The target is a gliding motility-associated C-terminal domain-containing protein from Spirosoma telluris, possibly a single domain of it.

Target sequence: MLNLCEPRVNVPDAFTPNNDGVNDVLQIFTAYISDYEFRIYNRWGEVIFASDNPEQKWDGTYHGSTYPSMLYPYIITYKSESFPERSRVVKRGSVLLIR

Starting nanobody, numbered sequentially: EVQLVESGGGLVQAGGSLRLSCAASGFTSDIYAETWYRQAPGKEREWVAAIFSNGRTFYADSVKGRFTISRDNSKNTVYLQMNSLKPEDTAVYYCNVFVISEDEFFKQYWGQGTQVTVSS

Modelled complex:
Amino acid sequence: MLNLCEPRVNVPDAFTPNNDGVNDVLQIFTAYISDYEFRIYNRWGEVIFASDNPEQKWDGTYHGSTYPSMLYPYIITYKSESFPERSRVVKRGSVLLIR
Amino acid sequence: EVQLVESGGGLVQAGGSLRLSCAASGFTSDIYAETWYRQAPGKEREWVAAIFSNGRTFYADSVKGRFTISRDNSKNTVYLQMNSLKPEDTAVYYCNVFVISEDEFFKQYWGQGTQVTVSS
Repeated sequence: MLNLCEPRVNVPDAFTPNNDGVNDVLQIFTAYISDYEFRIYNRWGEVIFASDNPEQKWDGTYHGSTYPSMLYPYIITYKSESFPERSRVVKRGSVLLIR
Repeated sequence: EVQLVESGGGLVQAGGSLRLSCAASGFTSDIYAETWYRQAPGKEREWVAAIFSNGRTFYADSVKGRFTISRDNSKNTVYLQMNSLKPEDTAVYYCNVFVISEDEFFKQYWGQGTQVTVSS
């Protein structure tokens, strides 16, 4: 049995989808998690990005349209891969899209 | 009841300074970041600055080096210090907070705005 590892989810505060090759996508950093769900909302409460795969990144678009520089709220839920008896974690925050 | 109230706007000559305030009250959920936006006549609302709960700040390129966002947690108030003002900074300035609650998945709050006019 390998070392026990605590679940971790890190959402960057900001990203810059301006096609300069740097921070052009929102990448979520995770370790030792399962049952991952990530949703980002717009100013009207509409889901504009949803993923159950932490490797899936957001490029700041929705239905082919770019979204402006704004603060966007998100919710992430997940469980511990290493400790499945633990309750599901709900993490709330916001991410700044900068163009 | 939730309220965001902006103040500190006014008329100033180019090169001058103003400090805007955004006082927040009535919030029952965590606020993760607070932001300033502005809207000039006939233009879309544009993002200006943000401050996160960890103290990290971000600025639009058009205001970087001239504007400073800060927070006084004891007063639940966010400030925007605007220096070296230019006529193109003329706009209504709004503060904004997104809140996520157990009852509603997402809710957004805007203040009523404060007018900033920079004369040449």

All structures and outcomes here are model predictions, untested by experiment.

## Trial 1: position 100

The binder mutation p.Ile100Asp likely leaves complex formation essentially unaffected. In CDR3, Ile100 rests against target Arg92, whereas aspartate only grazes it and forms no salt bridge despite its opposite charge. The starting design remains the running best.

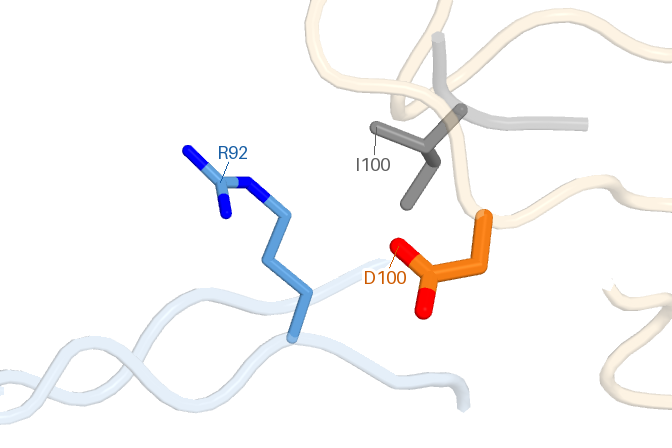
p.Ile100Asp near target Arg92, with the old binder overlaid on the new pose (old side chain gray, new orange, target residues blue). These views use one predicted model apiece and draw its polar contacts as dashes; a bond that most other predictions lack is treated as absent in the text.

## Trial 2: position 32

Given p.Tyr32Trp in CDR1, the model would expect binding that is about unaltered. Tryptophan keeps the contact with target Gly93 and trades Arg92 for a hydrogen bond to Ser94. Elsewhere, binder Ala33 and Arg56 lose their packing against target Leu71 and Asp13, respectively. Gains and losses may cancel, and the mutation is not kept.

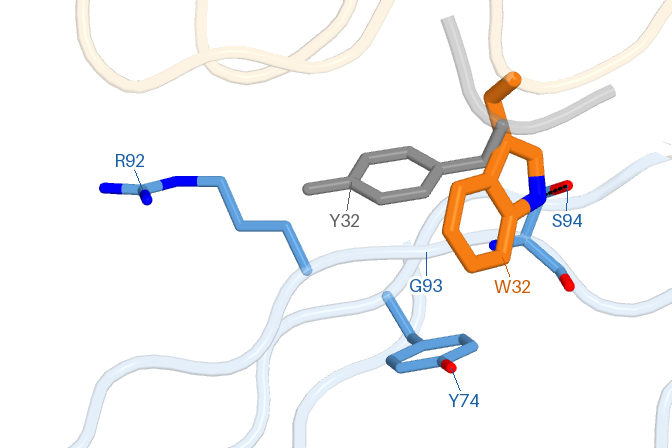
p.Tyr32Trp with target Tyr74, Arg92, Gly93 and Ser94.

## Trial 3: position 50

For the p.Ala50Gly variant, the predicted strength of binding shrinks. Ala50 in CDR2 only brushes target Leu96, yet without its methyl group the model cannot place the binder reliably. So light a contact hardly explains the loss; glycine may loosen the binder's own strand.

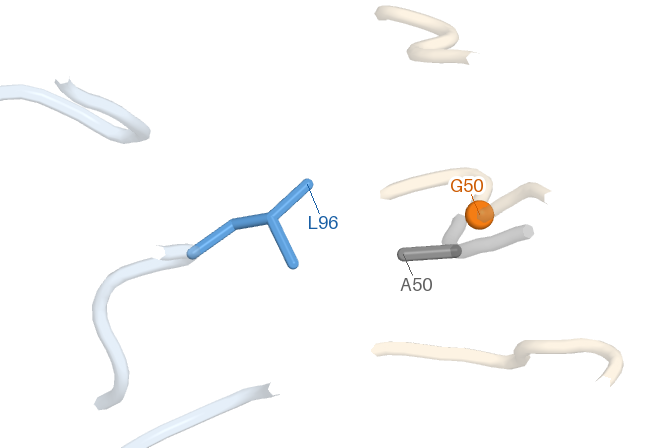
p.Ala50Gly beside target Leu96.

## Trial 4: positions 35 and 108

Combining p.Thr35Tyr and p.Gln108Leu likely disfavors complex formation strongly. Thr35 in CDR1 lies against target Leu71, and Gln108 in CDR3 skims Arg43; the variant has no dependable pose. Tyrosine may crowd Leu71, and leucine offers arginine no polar partner, but the effects cannot be separated.

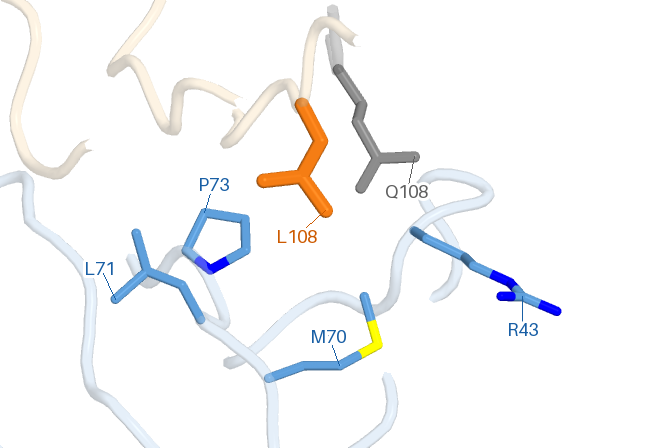
p.Gln108Leu, overlaid on the earlier pose, with target Arg43, Met70, Leu71 and Pro73.

## Trial 5: positions 56 and 98

Given p.Arg56Ile and p.Phe98Gly, the model would expect diminished binding. Isoleucine cannot reproduce the salt bridge from CDR2 Arg56 to target Asp13, and glycine removes the CDR3 ring covering target Leu71 and Pro73. Either loss could explain why the binder's placement becomes uncertain.

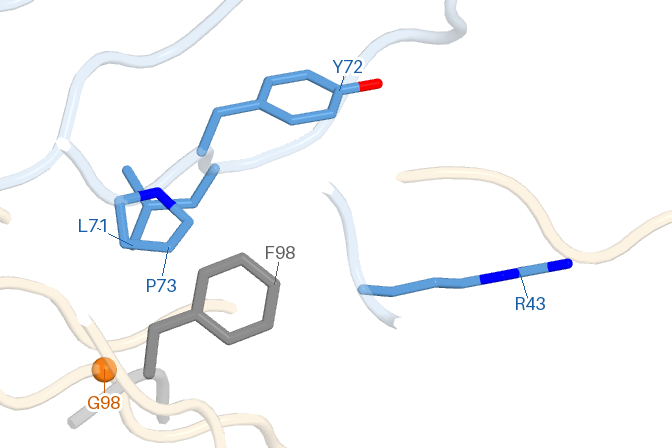
p.Phe98Gly, overlaid on the earlier pose, with target Arg43, Leu71, Tyr72 and Pro73.

## Trial 6: positions 35 and 56

For the variant with p.Thr35Asp and p.Arg56Trp, the predicted strength of binding shrinks sharply. No reliable complex emerges. Aspartate would put a charge against hydrophobic target Leu71, while tryptophan gives up the salt bridge to target Asp13; both are plausible causes.

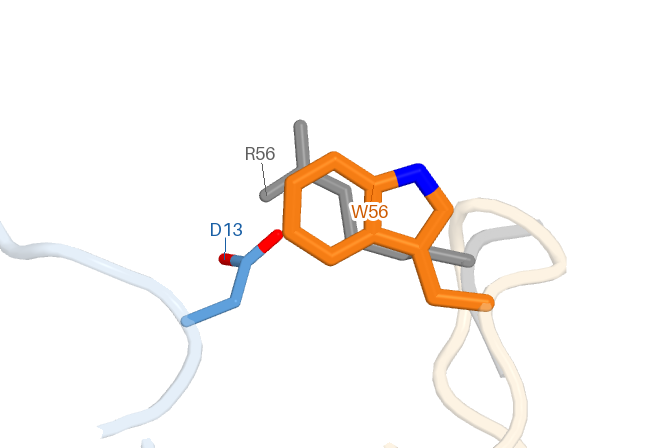
p.Arg56Trp beside target Asp13.

## Trial 7: positions 52 and 106

Together, p.Phe52Glu and p.Phe106Thr likely disfavor complex formation heavily. Phe52 in CDR2 spans target Asp13, Leu71 and Leu96, while Phe106 in CDR3 meets Tyr41, Arg43, Gly45 and Pro73. Without these rings the pose is unresolved. Lost hydrophobic surface may contribute, as may repulsion between glutamate and Asp13.

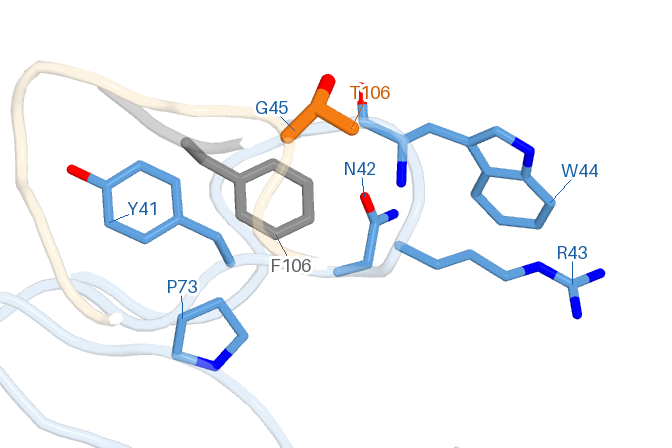
p.Phe106Thr, overlaid on the earlier pose, with target Tyr41 through Gly45 and Pro73.

## Trial 8: positions 31 and 108

Given p.Ile31Ser and p.Gln108Asp, the model would expect improved binding. Ile31 in CDR1 has no stable target contact, whereas serine lightly touches target Arg92 and Gly93. Asp108 turns a marginal contact with target Arg43 into a salt bridge. That charge pairing is a plausible explanation, although neither mutation is tested alone. Both enter the running best.

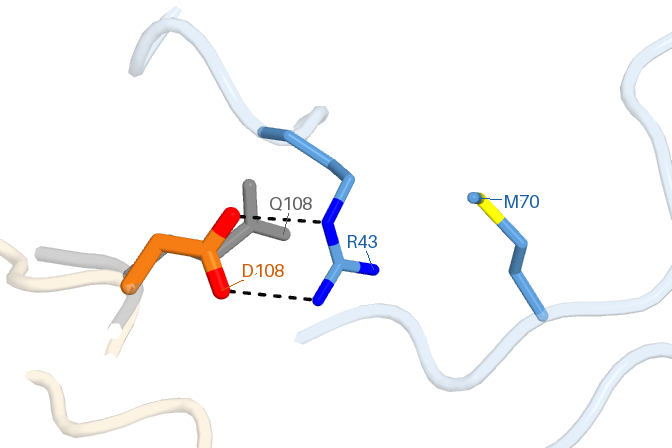
p.Gln108Asp with target Arg43 and Met70.

## Trial 9: positions 33 and 52

For the variant with p.Ala33Phe and p.Phe52Trp, the computed strength of binding drops steeply. Ala33 in CDR1 and Phe52 both contact target Leu71. Enlarging them together may overfill the space around it, which would explain why the model finds no convincing arrangement.

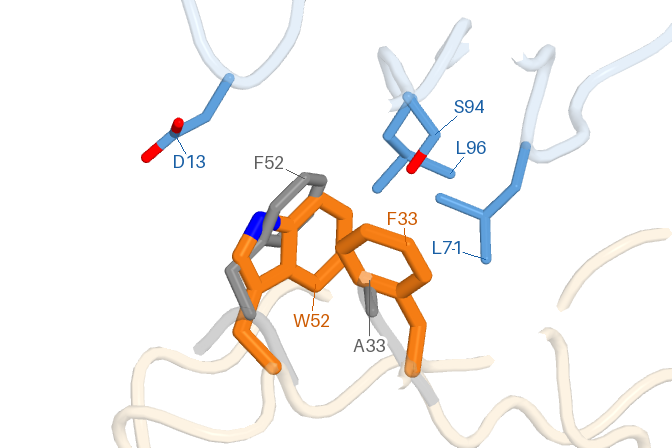
p.Phe52Trp and p.Ala33Phe with target Asp13, Leu71, Ser94 and Leu96.

## Trial 10: positions 52 and 96

Pairing p.Phe52Asn with p.Asn96Glu likely disfavors complex formation strongly. Small, polar asparagine is a poor substitute for the ring covering target Leu71 and Leu96. In CDR3, binder Asn96 hydrogen-bonds to target Arg43; glutamate could in principle pair with that arginine, but no trustworthy pose shows whether it does.

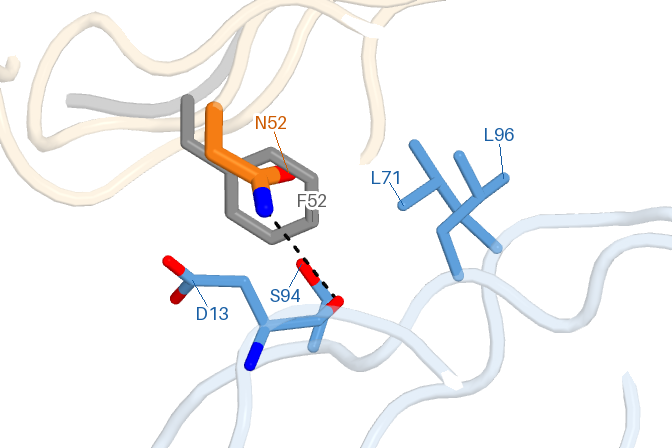
p.Phe52Asn with target Asp13, Leu71, Ser94 and Leu96.

## Trial 11: position 100

Given p.Ile100Asp, now alongside Ser31 and Asp108, the model would expect improved binding. Ile100 here contacts target Pro73, Ile75 and Arg92. Aspartate keeps only Arg92, which binder Phe106 now also reaches. A negative charge may suit this basic neighborhood, although no salt bridge appears. The contrast with trial 1 suggests that the benefit depends on the other residues present. Asp100 joins the running best.

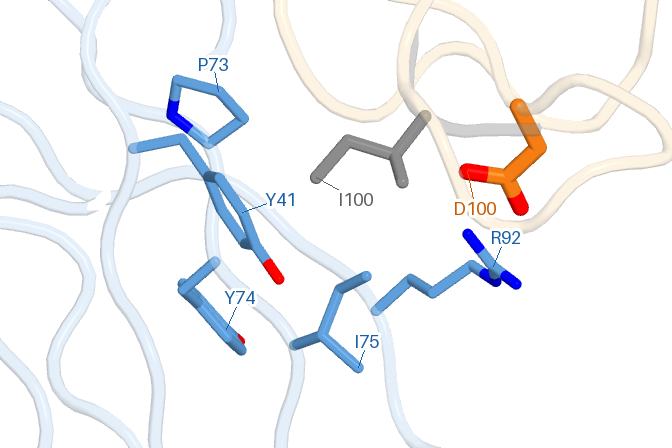
p.Ile100Asp with target Tyr41, Pro73, Tyr74, Ile75 and Arg92.

## Trial 12: positions 52 and 54

For the variant with p.Phe52Asn and p.Asn54Tyr, the predicted strength of binding falls markedly. The mutations remove the Phe52 ring and the CDR2 amide that hydrogen-bonds to target Asp13, and the pose becomes indeterminate. Every replacement of Phe52 so far accompanies a large loss, suggesting a close fit, though always with a second mutation.

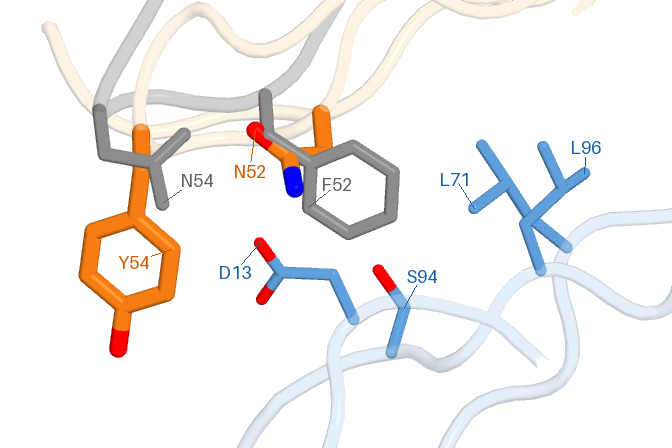
p.Phe52Asn and p.Asn54Tyr with target Asp13, Leu71, Ser94 and Leu96.

## Trial 13: positions 100 and 108

Together, p.Asp100Ile and p.Asp108Pro likely disfavor complex formation strongly. The contacts explain little: either residue at 100 lies against target Arg92, and either at 108 only grazes Arg43 in this comparison. The variant does remove negative charge near both arginines, undoing trial 11, and proline may also distort the CDR3 backbone.

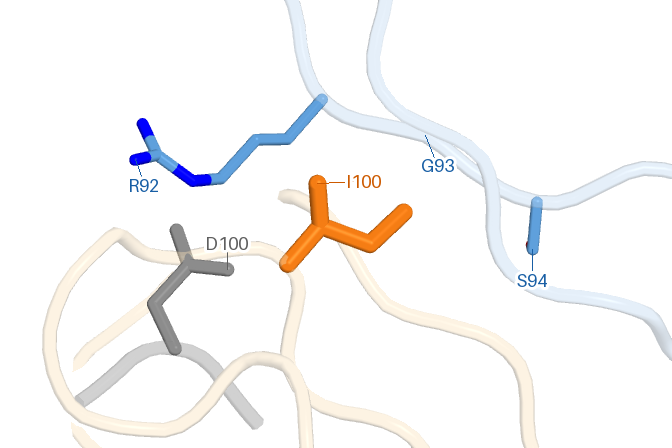
p.Asp100Ile with target Arg92, Gly93 and Ser94, the old binder overlaid on the new pose.

## Trial 14: position 106

Given p.Phe106Tyr, the model would expect diminished binding. Phe106 now nestles against target Pro73, Tyr74, Ile75 and Arg92, but tyrosine retains only Pro73. Binder Phe105 gains contact with target Tyr41, while binder Phe98 loses Arg43. The added hydroxyl seems poorly accommodated on this largely nonpolar patch, so Phe106 stays.

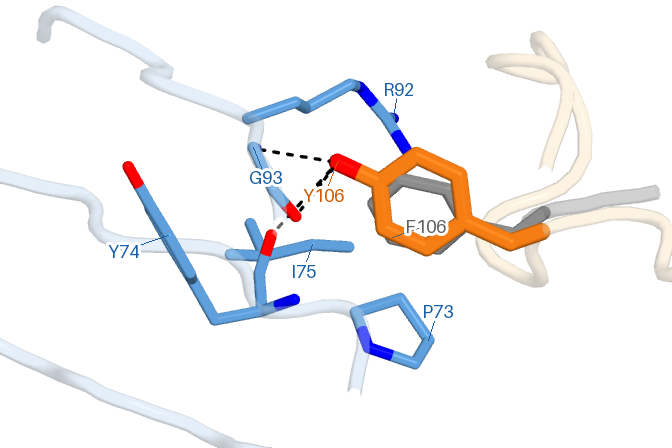
p.Phe106Tyr with target Pro73, Tyr74, Ile75, Arg92 and Gly93.

## Trial 15: position 32

For the p.Tyr32Leu variant, the modelled strength of binding shrinks. Both side chains contact target Gly93, and binder Phe105 even gains a backbone hydrogen bond with target Arg92, so the contacts do not account for the decline. Since tryptophan is tolerated in trial 2, a flat ring may suit the surface at Gly93 better than a branched chain.

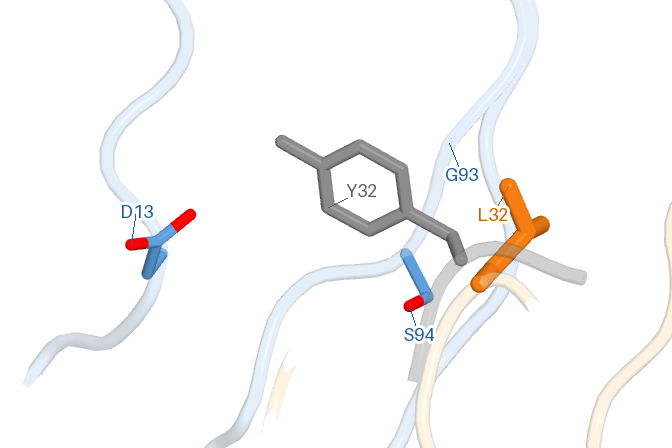
p.Tyr32Leu with target Asp13, Gly93 and Ser94.

## Trial 16: positions 33 and 98

Combining p.Ala33Pro and p.Phe98Leu likely favors complex formation. Pro33 keeps the contact with target Leu71, and Leu98 keeps those with Arg43, Leu71 and Pro73. Binder Ser101 gains a backbone hydrogen bond with target Arg92. Proline may stiffen CDR1 and leucine may let CDR3 settle closer, but their contributions are not isolated. Both are carried forward.

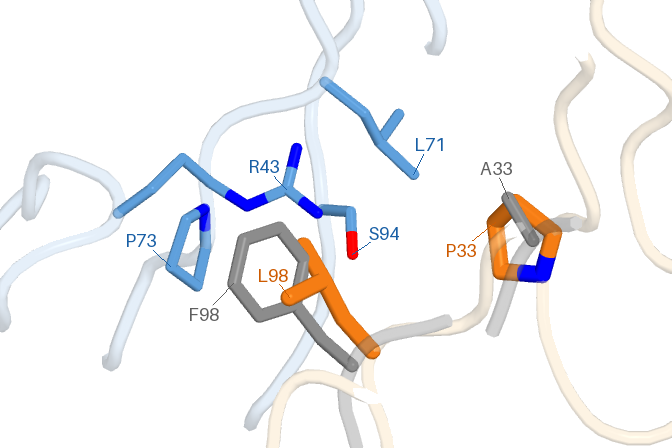
p.Phe98Leu and p.Ala33Pro with target Arg43, Leu71, Pro73 and Ser94.

## Final design and target preferences

The best design overall carries p.Ile31Ser, p.Ala33Pro, p.Phe98Leu, p.Ile100Asp and p.Gln108Asp. It is predicted to bind far better than the starting design, with a confidently modelled interface.

Final sequence: EVQLVESGGGLVQAGGSLRLSCAASGFTSDSYPETWYRQAPGKEREWVAAIFSNGRTFYADSVKGRFTISRDNSKNTVYLQMNSLKPEDTAVYYCNVLVDSEDEFFKDYWGQGTQVTVSS

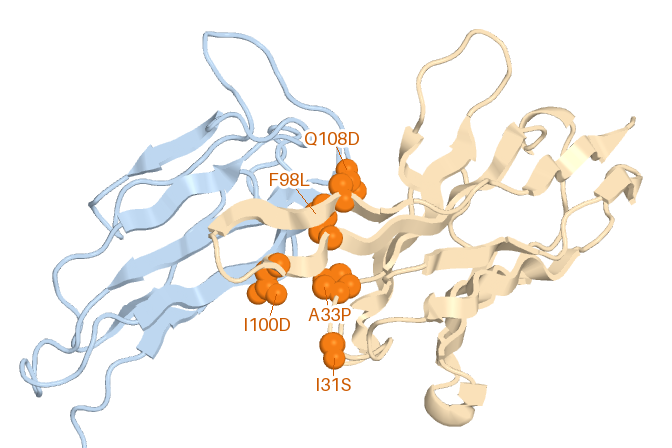
The final complex, with the target pale blue, the binder pale orange and side chains that differ from the start as orange spheres.

The predictions favor close-fitting, largely nonpolar cover for the target's strands. Binder Pro33, Thr35, Phe52 and Leu98 surround target Leu71, and Phe106 lies against Pro73, Tyr74 and Ile75. Binder Trp47 and Phe58, never varied, cover target Leu96 and Ile98, while the likewise unchanged Tyr37 meets Met70.

They also favor polar or oppositely charged partners for the target's charged residues. Target Asp13 takes a hydrogen bond from binder Asn54 and a salt bridge from Arg56. Target Arg43 hydrogen-bonds to binder Tyr37 and Asn96 and pairs with Asp108. Target Arg92 lies against binder Asp100 and forms a backbone hydrogen bond with Ser101.

Single mutations argue against glycine at binder position 50, leucine at 32 and tyrosine at 106. Paired mutations suggest, less firmly, avoiding large rings or charges around target Leu71 at binder positions 33 and 35, any replacement of Phe52, glycine at 98, proline at 108, and the removal of Asp13's partners.